Designing a nanobody against a bacterial arylsulfatase

The target is a bacterial arylsulfatase: MAPVHDAFRGEWPEARLTNLLDDGLTTERARRPELAEELIERFVDLVRYAHRTGADGILATCSAFGPAIERAAALLPVPVVKPNEAMFRAALARGTDVGMLATFAPSVPTMEDEFAAEAERLGSSAKLRSIVVDSAIDLLRAGDAGSHNRLVAEQAPRLSGCDAVVLAHFSTSQAAERVRARVDVPVFTAPQTAVLALKEAVHGAS

The starting nanobody, numbered sequentially along its chain, is: QVQLVESGGGLVQAGGSLRLSCAASGSIAGFYYLGWYRQAPGKQRELVAAIIFGRMTNYADSVKGRFTLSRDNAKNTVYLQMNSLKPEDTAVYYCNVANYGTYWGQGTQVTVSS

This is the structural model for those sequences.
């Protein structure tokens, strides 16, 4: 939540934010590897509700619902954006050698699959090279954001040969400034790029 | 659904100029990604130029200083101005735009003779 709010504050401060949470969807999604049709329908219902409350645009923050987000985007007259797509597109616009800093190893294969799918849609041979920064997420959960950000940034030079660097998680995005100090290539984050994509879509749609 | 139609390709002498146009069937104002790709015979498709988030423009190193990407939202058109053309610029050029979906044109041939 805070990384998304910080990204809006930085890139689109005039936007009014309303958060909708259905943690029951997240719980059910975690029970099986496939995204069931009934979960897609529940997700779409939640997004329709958000639209009915007056939203001009909707940002989905859970990438595990990709197909549901796409269906909602197709059904609604306002923009609905995915959490990671714009970040990967920005990185792919820089070149084919992309590095990723992650703090949660179980999510890395899914993130790599998302990147590969985006590269394939663009006809790109790009590769994602992932580094998992051990212990950083535990420090963040313990309230030590400073040590989290330092550990993430300490690994960034290992990616100096890449054309761009991405930070895998919304929570990892708070390390961005320190990571940028350690590499000479662009660093992209999901909260910032998603907000920029949504801002463009909302302003262009009206 | 947005349909894209490229035009402006053709045969040109080395050192010459061409302006490619990509006309969209609908509004492009809400697309966060607008770009041009090219594919030479026997090669993979490569990025030539892109505007992302309405303001970040990137060019392939091989075209920097020679090519300029722009857009006209009122005409729903993306342009690629190509100056100082070289034989290695010979390729089919494709327009690409993205919002929550990705859309490609069918391509326009550019041939640069020495």
């Amino acid at each position: 939540m805070a990384p998304v709010h910080d990204a809006f504050r930085g890139e689109w401060p005039e936007a009014r934010l309303t958060n909708l949470l259905d943690d029951g969807l997240t719980t059910e999604r975690a029970r099986r590897p496939e995204l069931a049709e009934e979960l897609i329908e529940r997700f779409v219902d939640l997004v329709r509700y958000a639209h009915r409350t007056g939203a001009d645009g909707i940002l989905a923050t859970c990438s595990a619902f990709g197909p549901a987000i796409e269906r909602a985007a197709a059904l609604l007259p306002v923009p609905v954006v995915k959490p990671n797509e714009a970040m990967f597109r920005a990185a792919l616009a820089r070149g084919t050698d992309v590095g990723m800093l992650a703090t949660f190893a179980p999510s890395v294969p899914t993130m790599e699959d998302e990147f590969a799918a985006e590269a394939e849609r663009l006809g790109s041979s790009a590769k994602l090279r992932s580094i998992v920064v051990d212990s950083a997420i535990d420090l963040l959960r313990a309230g030590d954001a400073g040590s989290h950000n330092r550990l993430v940034a300490e690994q960034a030079p290992r990616l100096s040969g890449c054309d761009a660097v991405v930070l895998a998680h919304f929570s990892t995005s708070q390390a961005a400034e320190r990571v940028r100090a350690r590499v000479d290539v662009p660093v992209f984050t999901a909260p910032q790029t998603a907000v920029l994509a949504l801002k463009e879509a909302v302003h262009g749609a009206s | 659904q947005v349909q894209l139609v490229e035009s402006g390709g053709g045969l040109v002498q080395a050192g010459g100029s061409l302006r490619l146009s990509c006309a969209a069937s609908g509004s492009i104002a809400g697309f966060y990604y607008l770009g041009w790709y090219r594919q030479a015979p026997g090669k993979q498709r490569e990025l030539v130029a892109a505007i992302i988030f309405g303001r970040m423009t990137n060019y392939a190193d091989s075209v920097k200083g020679r090519f300029t990407l722009s857009r006209d939202n009122a005409k729903n058109t993306v342009y690629l101005q190509m100056n100082s053309l070289k034989p290695e610029d010979t390729a089919v050029y494709y327009c690409n735009v993205a919002n929550y979906g990705t859309y490609w044109g069918q391509g326009t041939q550019v041939t640069v003779s020495s």

All structures and binding outcomes here are computed predictions rather than measurements.

With Y32P, G54W and Y100N, the binder's predicted affinity falls, and the starting design remains the incumbent. In CDR1, Y32 hydrogen-bonds to target E85 and lies against A86, R89, A197 and E200. G54 in CDR2 grazes target E200, and Y100 in CDR3 rests on target A73. The candidate has no reliable pose. Proline cannot reproduce the interactions of Y32, but any of the three substitutions could contribute.

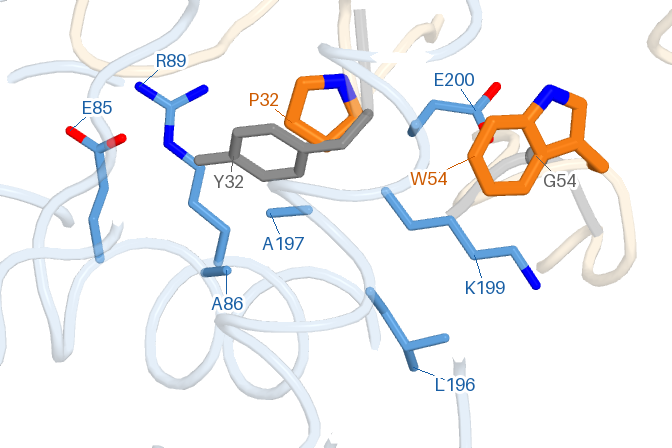
Y32P and G54W overlaid on the earlier pose near target E85, R89 and E200, with old side chains gray, new ones orange and target residues blue. These views use one predicted model apiece and draw its polar contacts as dashes; only those that persist from model to model count as bonds in the text.

The T102D candidate's predicted affinity rises far above the incumbent's. In CDR3, T102 hydrogen-bonds to target R89, whereas aspartate forms salt bridges with both R89 and R121. A negative charge likely suits this pair of positive side chains better than a neutral hydroxyl does. T102D is carried forward.

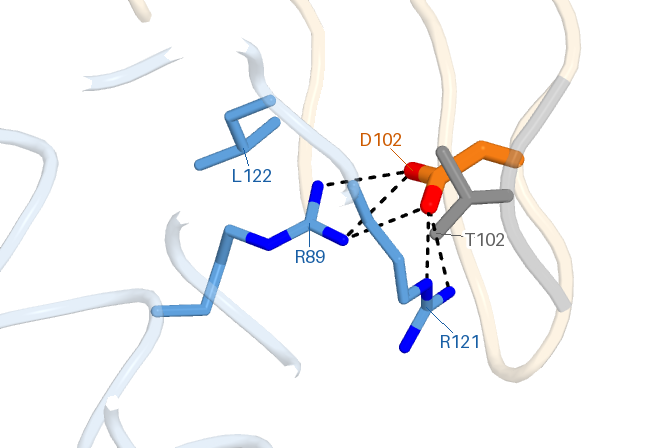
T102D with target R89, R121 and L122.

F53D seems to diminish modelled affinity greatly and is discarded. In CDR2, F53 sits on a largely nonpolar helical patch formed by target A86, A90, T193, L196 and A197. The aspartate candidate cannot be placed reliably, plausibly because it removes the ring and brings a charge to a surface that cannot compensate for it.

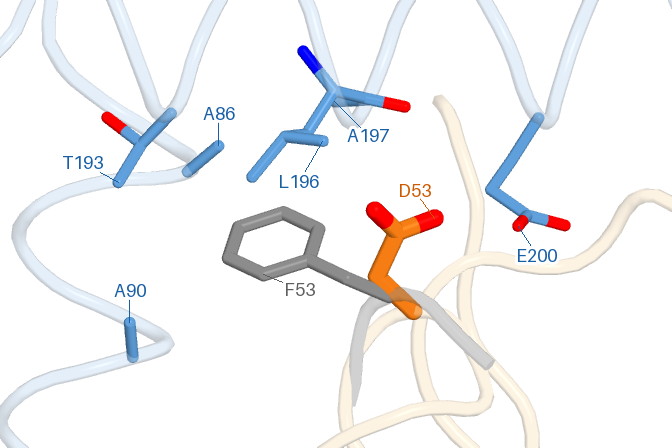
F53D overlaid on the earlier pose near target A86, A90, L196 and A197.

Put simply, R55V, T57I and Y100R are predicted to make the binder stick much less tightly, so the incumbent stays. In CDR2, valine loses the salt bridge from R55 to target E11, while position 57 has no stable contact before or after. Y100 lies against target V81, E85 and A197 in the incumbent, but arginine only skims L76 through P79. Binder Y32 also loses its hydrogen bond to target E85. These losses cannot be weighed separately.

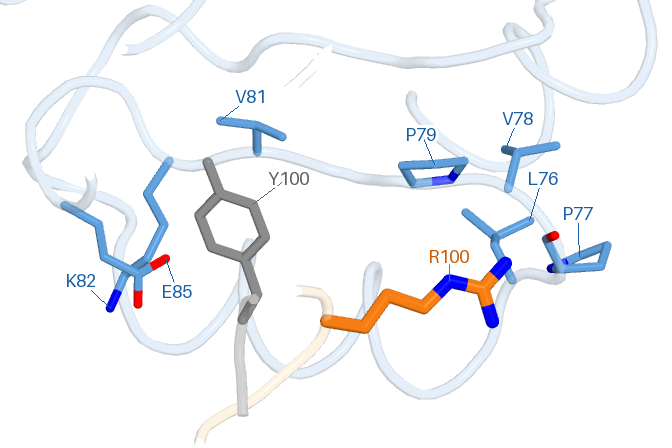
Y100R with target L76 through P79, V81 and E85.

For R55Y, the predicted change in binding is a decrease, and R55 is retained. Tyrosine gives up the salt bridge to target E11 for a glancing contact with L196, suggesting that charge pairing is worth more here than an aromatic ring.

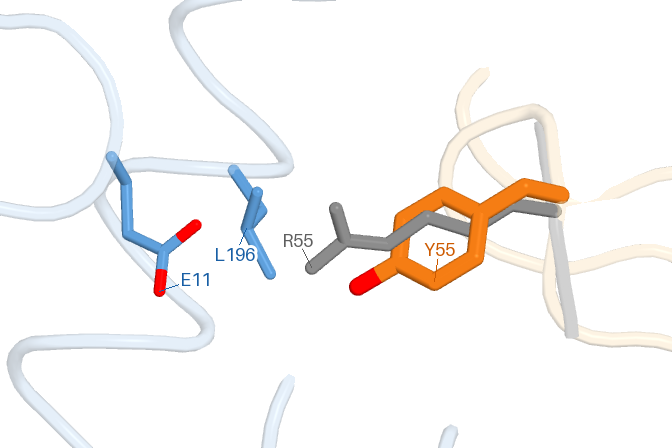
R55Y with target E11 and L196.

I'd call G30Y a predicted loser for binding, and the incumbent stands. In CDR1, G30 brushes target E200, A201 and G204, whereas tyrosine settles against G204. The contacts do not explain the decline, though the loop may need glycine's flexibility.

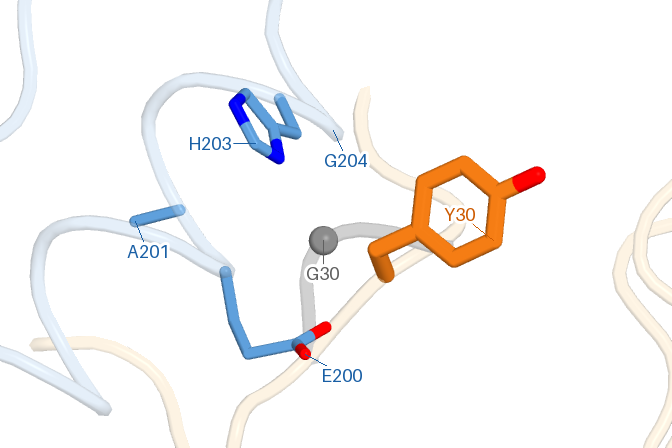
G30Y with target E200, A201 and G204.

With R55L and Y100W, computed affinity falls sharply, and neither is kept. No dependable pose emerges. Leucine cannot pair with target E11 as R55 does, and tryptophan may be too bulky where Y100 meets target V81, E85 and A197.

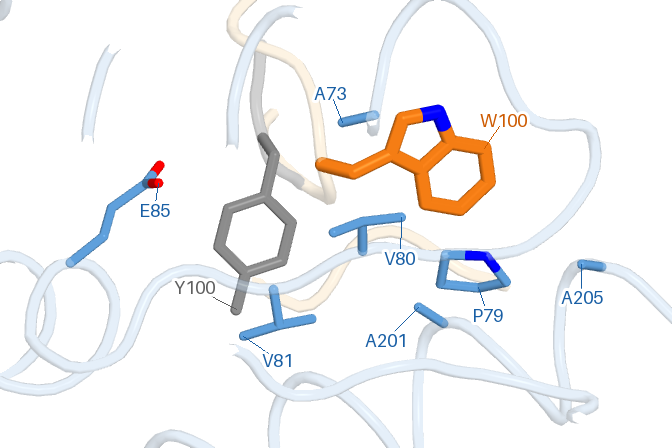
Y100W with target P79, V80, V81 and E85.

The F53L and N58W candidate's predicted affinity sinks far below that of the incumbent, which stays. Leucine offers less surface to the nonpolar patch under F53. In the same loop, tryptophan replaces an asparagine that hydrogen-bonds to the backbone of target A93 and leans on R94. The new pose is uncertain, and either substitution could be responsible.

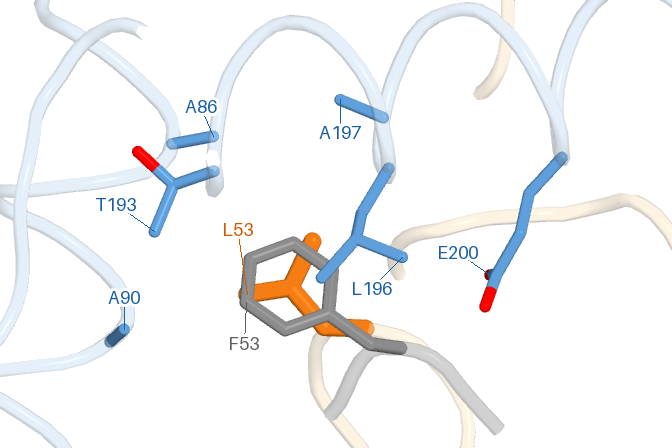
F53L with target A86, A90, T193 and L196.

Together, G30S, I52P and A98Q seem to diminish modelled affinity severely and are dropped. In the incumbent, I52 in CDR2 rests on target A90, A98 in CDR3 just reaches target R89, and binder G30 makes only light contact. Proline might distort the backbone beside binder F53, but without a trustworthy pose the cause stays open.

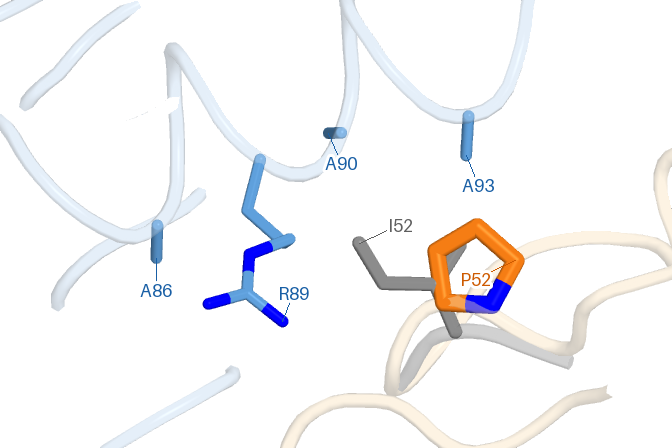
I52P overlaid on the earlier pose near target R89, A90 and A93.

Put simply, A29S, Y100S and G101N are predicted to make the binder stick more tightly, and all three enter the incumbent. S100 trades tyrosine's packing against target V81, E85 and A197 for a hydrogen bond to the backbone of V80. Position 29 in CDR1 still grazes target E200 and G204, while N101 loses glycine's faint contact with target R121. A small hydroxyl meeting an accessible loop backbone could explain the gain, although Y100S is not tested alone.

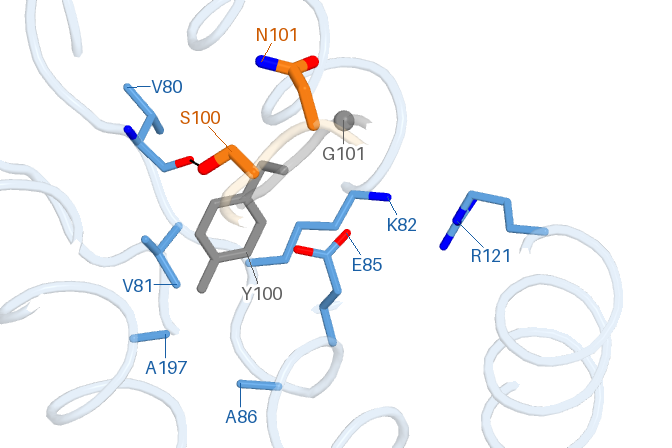
Y100S and G101N with target V80, V81, E85 and R121.

For S29R with I52V, the predicted change in binding is essentially none, so the incumbent holds. R29 lies against target G204, and the shorter V52 keeps target A90 but loses R89. Framework R71 gains a salt bridge to target E200, while binder N58 lets go of target A93 and R94. The gains and losses may cancel.

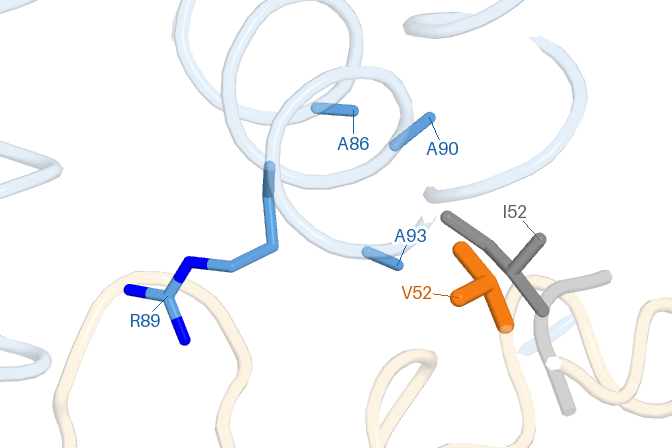
I52V with target R89, A90 and A93.

I'd call A98L neutral for predicted binding, and this candidate is not adopted. Leucine fits against target E85 and R89, where alanine hardly reaches R89. However, binder Y32 loses its packing with target R89, N58 its hydrogen bond to target A93, and D102 its salt bridge to target R121. Better local packing appears to be offset elsewhere.

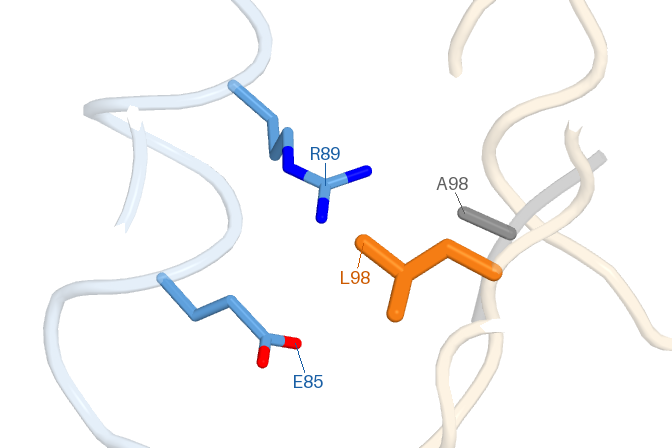
A98L with target E85 and R89.

With F53Y, predicted affinity falls steeply, so phenylalanine stays. Tyrosine still covers target T193, L196 and A197 and hydrogen-bonds to the backbone of A86, but packing against A86 and A90 is lost. Binder N58 also slips off target R94. Fitting a hydroxyl into this nonpolar patch probably costs more than the new bond repays.

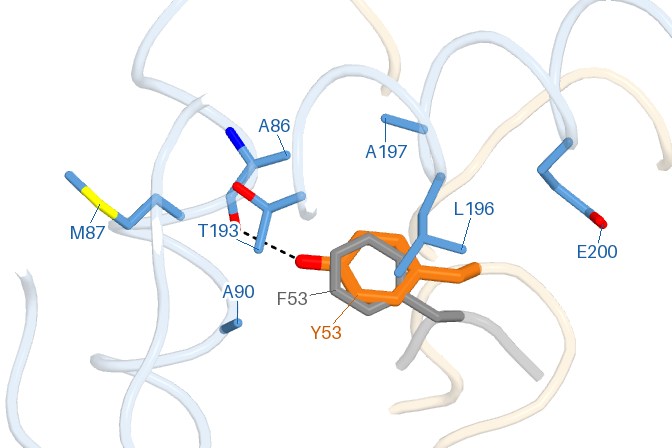
F53Y with target A86, A90, T193, L196 and A197.

The Y32N and D102P candidate's computed affinity sinks far below the incumbent's, and it is set aside with no reliable pose. Asparagine lacks the ring that Y32 spreads over target A86, R89, A197 and E200. Proline removes a possible repulsion between D102 and target E118, but also the charge that pairs with target R89 and R121. Both substitutions plausibly hurt.

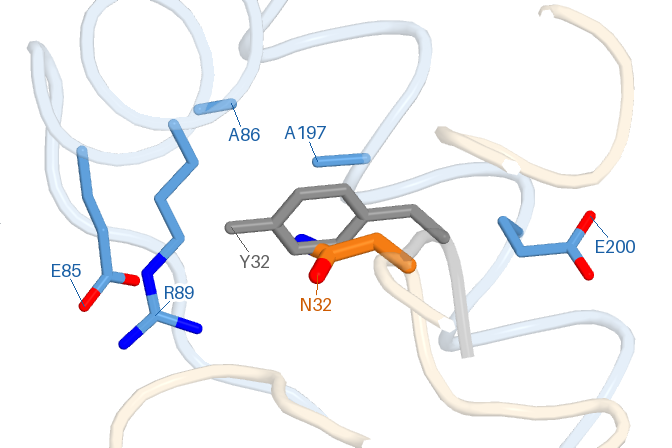
Y32N with target E85, A86, R89 and E200.

Together, I52L and A98L seem to enhance modelled affinity, and this candidate becomes the incumbent. L52 keeps target A90 but gives up R89, while L98 presses against target E85 and R89. Binder R71 gains a salt bridge to target E200, although Y32 loses its packing with target R89, and N58 its backbone bond to target A93 and packing with R94. Since A98L alone is neutral, I52L appears to make the difference, by itself or in combination. The contacts do not settle why, as the R71 bridge also appears in a neutral candidate.

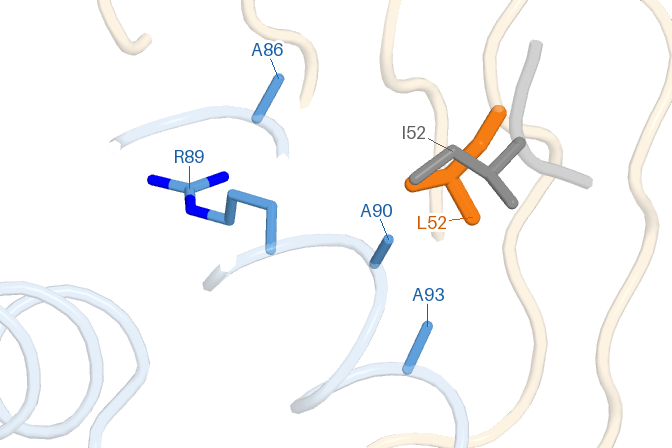
I52L with target A86, R89, A90 and A93.

Put simply, N96W and S100Y are expected to make the binder stick far less tightly, and both are rejected. In CDR3, N96 hydrogen-bonds to target R89, and S100 to the backbone of target V80. Large rings may break these bonds and crowd the interface, but the pose is too uncertain to tell.

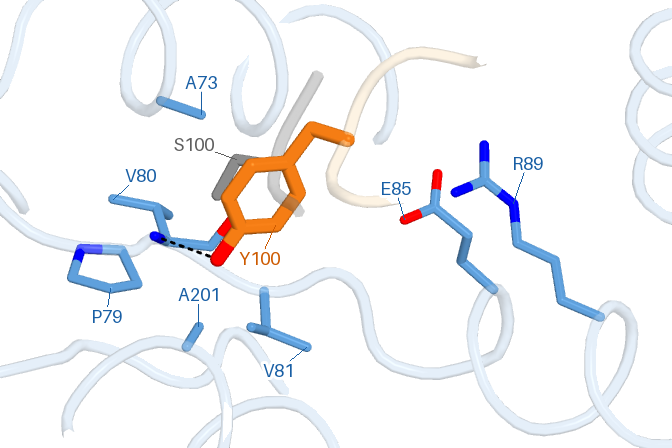
S100Y with target V80, V81, E85 and R89.

For F53T with S100T, the predicted change in binding is a large decrease, leaving the incumbent in place. The candidate has no convincing pose. T53 is probably too small to cover target A86, T193, L196 and A197, although the extra methyl of T100 could also disturb the bond to target V80.

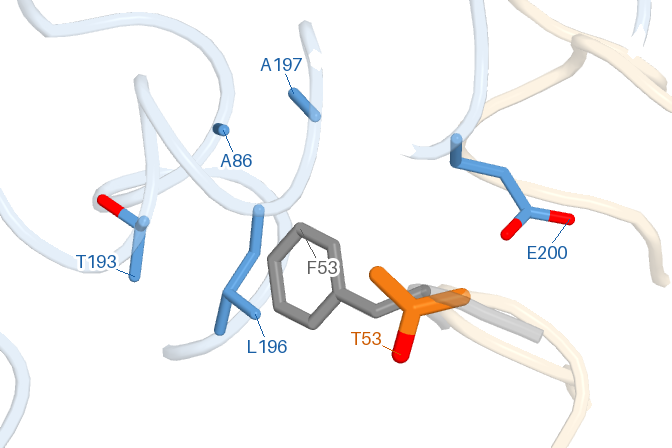
F53T overlaid on the earlier pose near target A86, T193, L196 and A197.

The best design overall carries A29S, I52L, A98L, Y100S, G101N and T102D, and is predicted to bind far better than the start, with a confidently modelled interface: QVQLVESGGGLVQAGGSLRLSCAASGSISGFYYLGWYRQAPGKQRELVAAILFGRMTNYADSVKGRFTLSRDNAKNTVYLQMNSLKPEDTAVYYCNVLNSNDYWGQGTQVTVSS

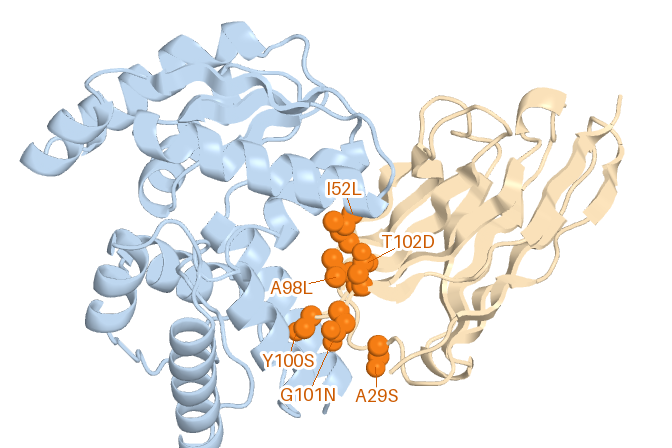
The final complex, with the target pale blue, the binder pale orange and side chains that differ from the start as orange spheres.

The predictions favor a binder that combines nonpolar packing on the target's helices with complementary charges. The clearest preferences are phenylalanine at 53 over target A86, T193, L196 and A197, aspartate at 102 facing target R89, and arginine at 55 facing target E11. In the final model, binder Y32, N58 and N96 hydrogen-bond to target E85, R94 and R89 respectively, and binder R71 pairs with target E200. Leucines at 52 and 98, and a small serine at 100 reaching the target backbone, are favored as parts of combinations.

The predictions argue against adding polarity at binder position 53, removing the charge at 55 or putting tyrosine at 30. Prolines at contact positions and tryptophans at 58, 96 or 100 also look best avoided, though each appears only alongside other substitutions.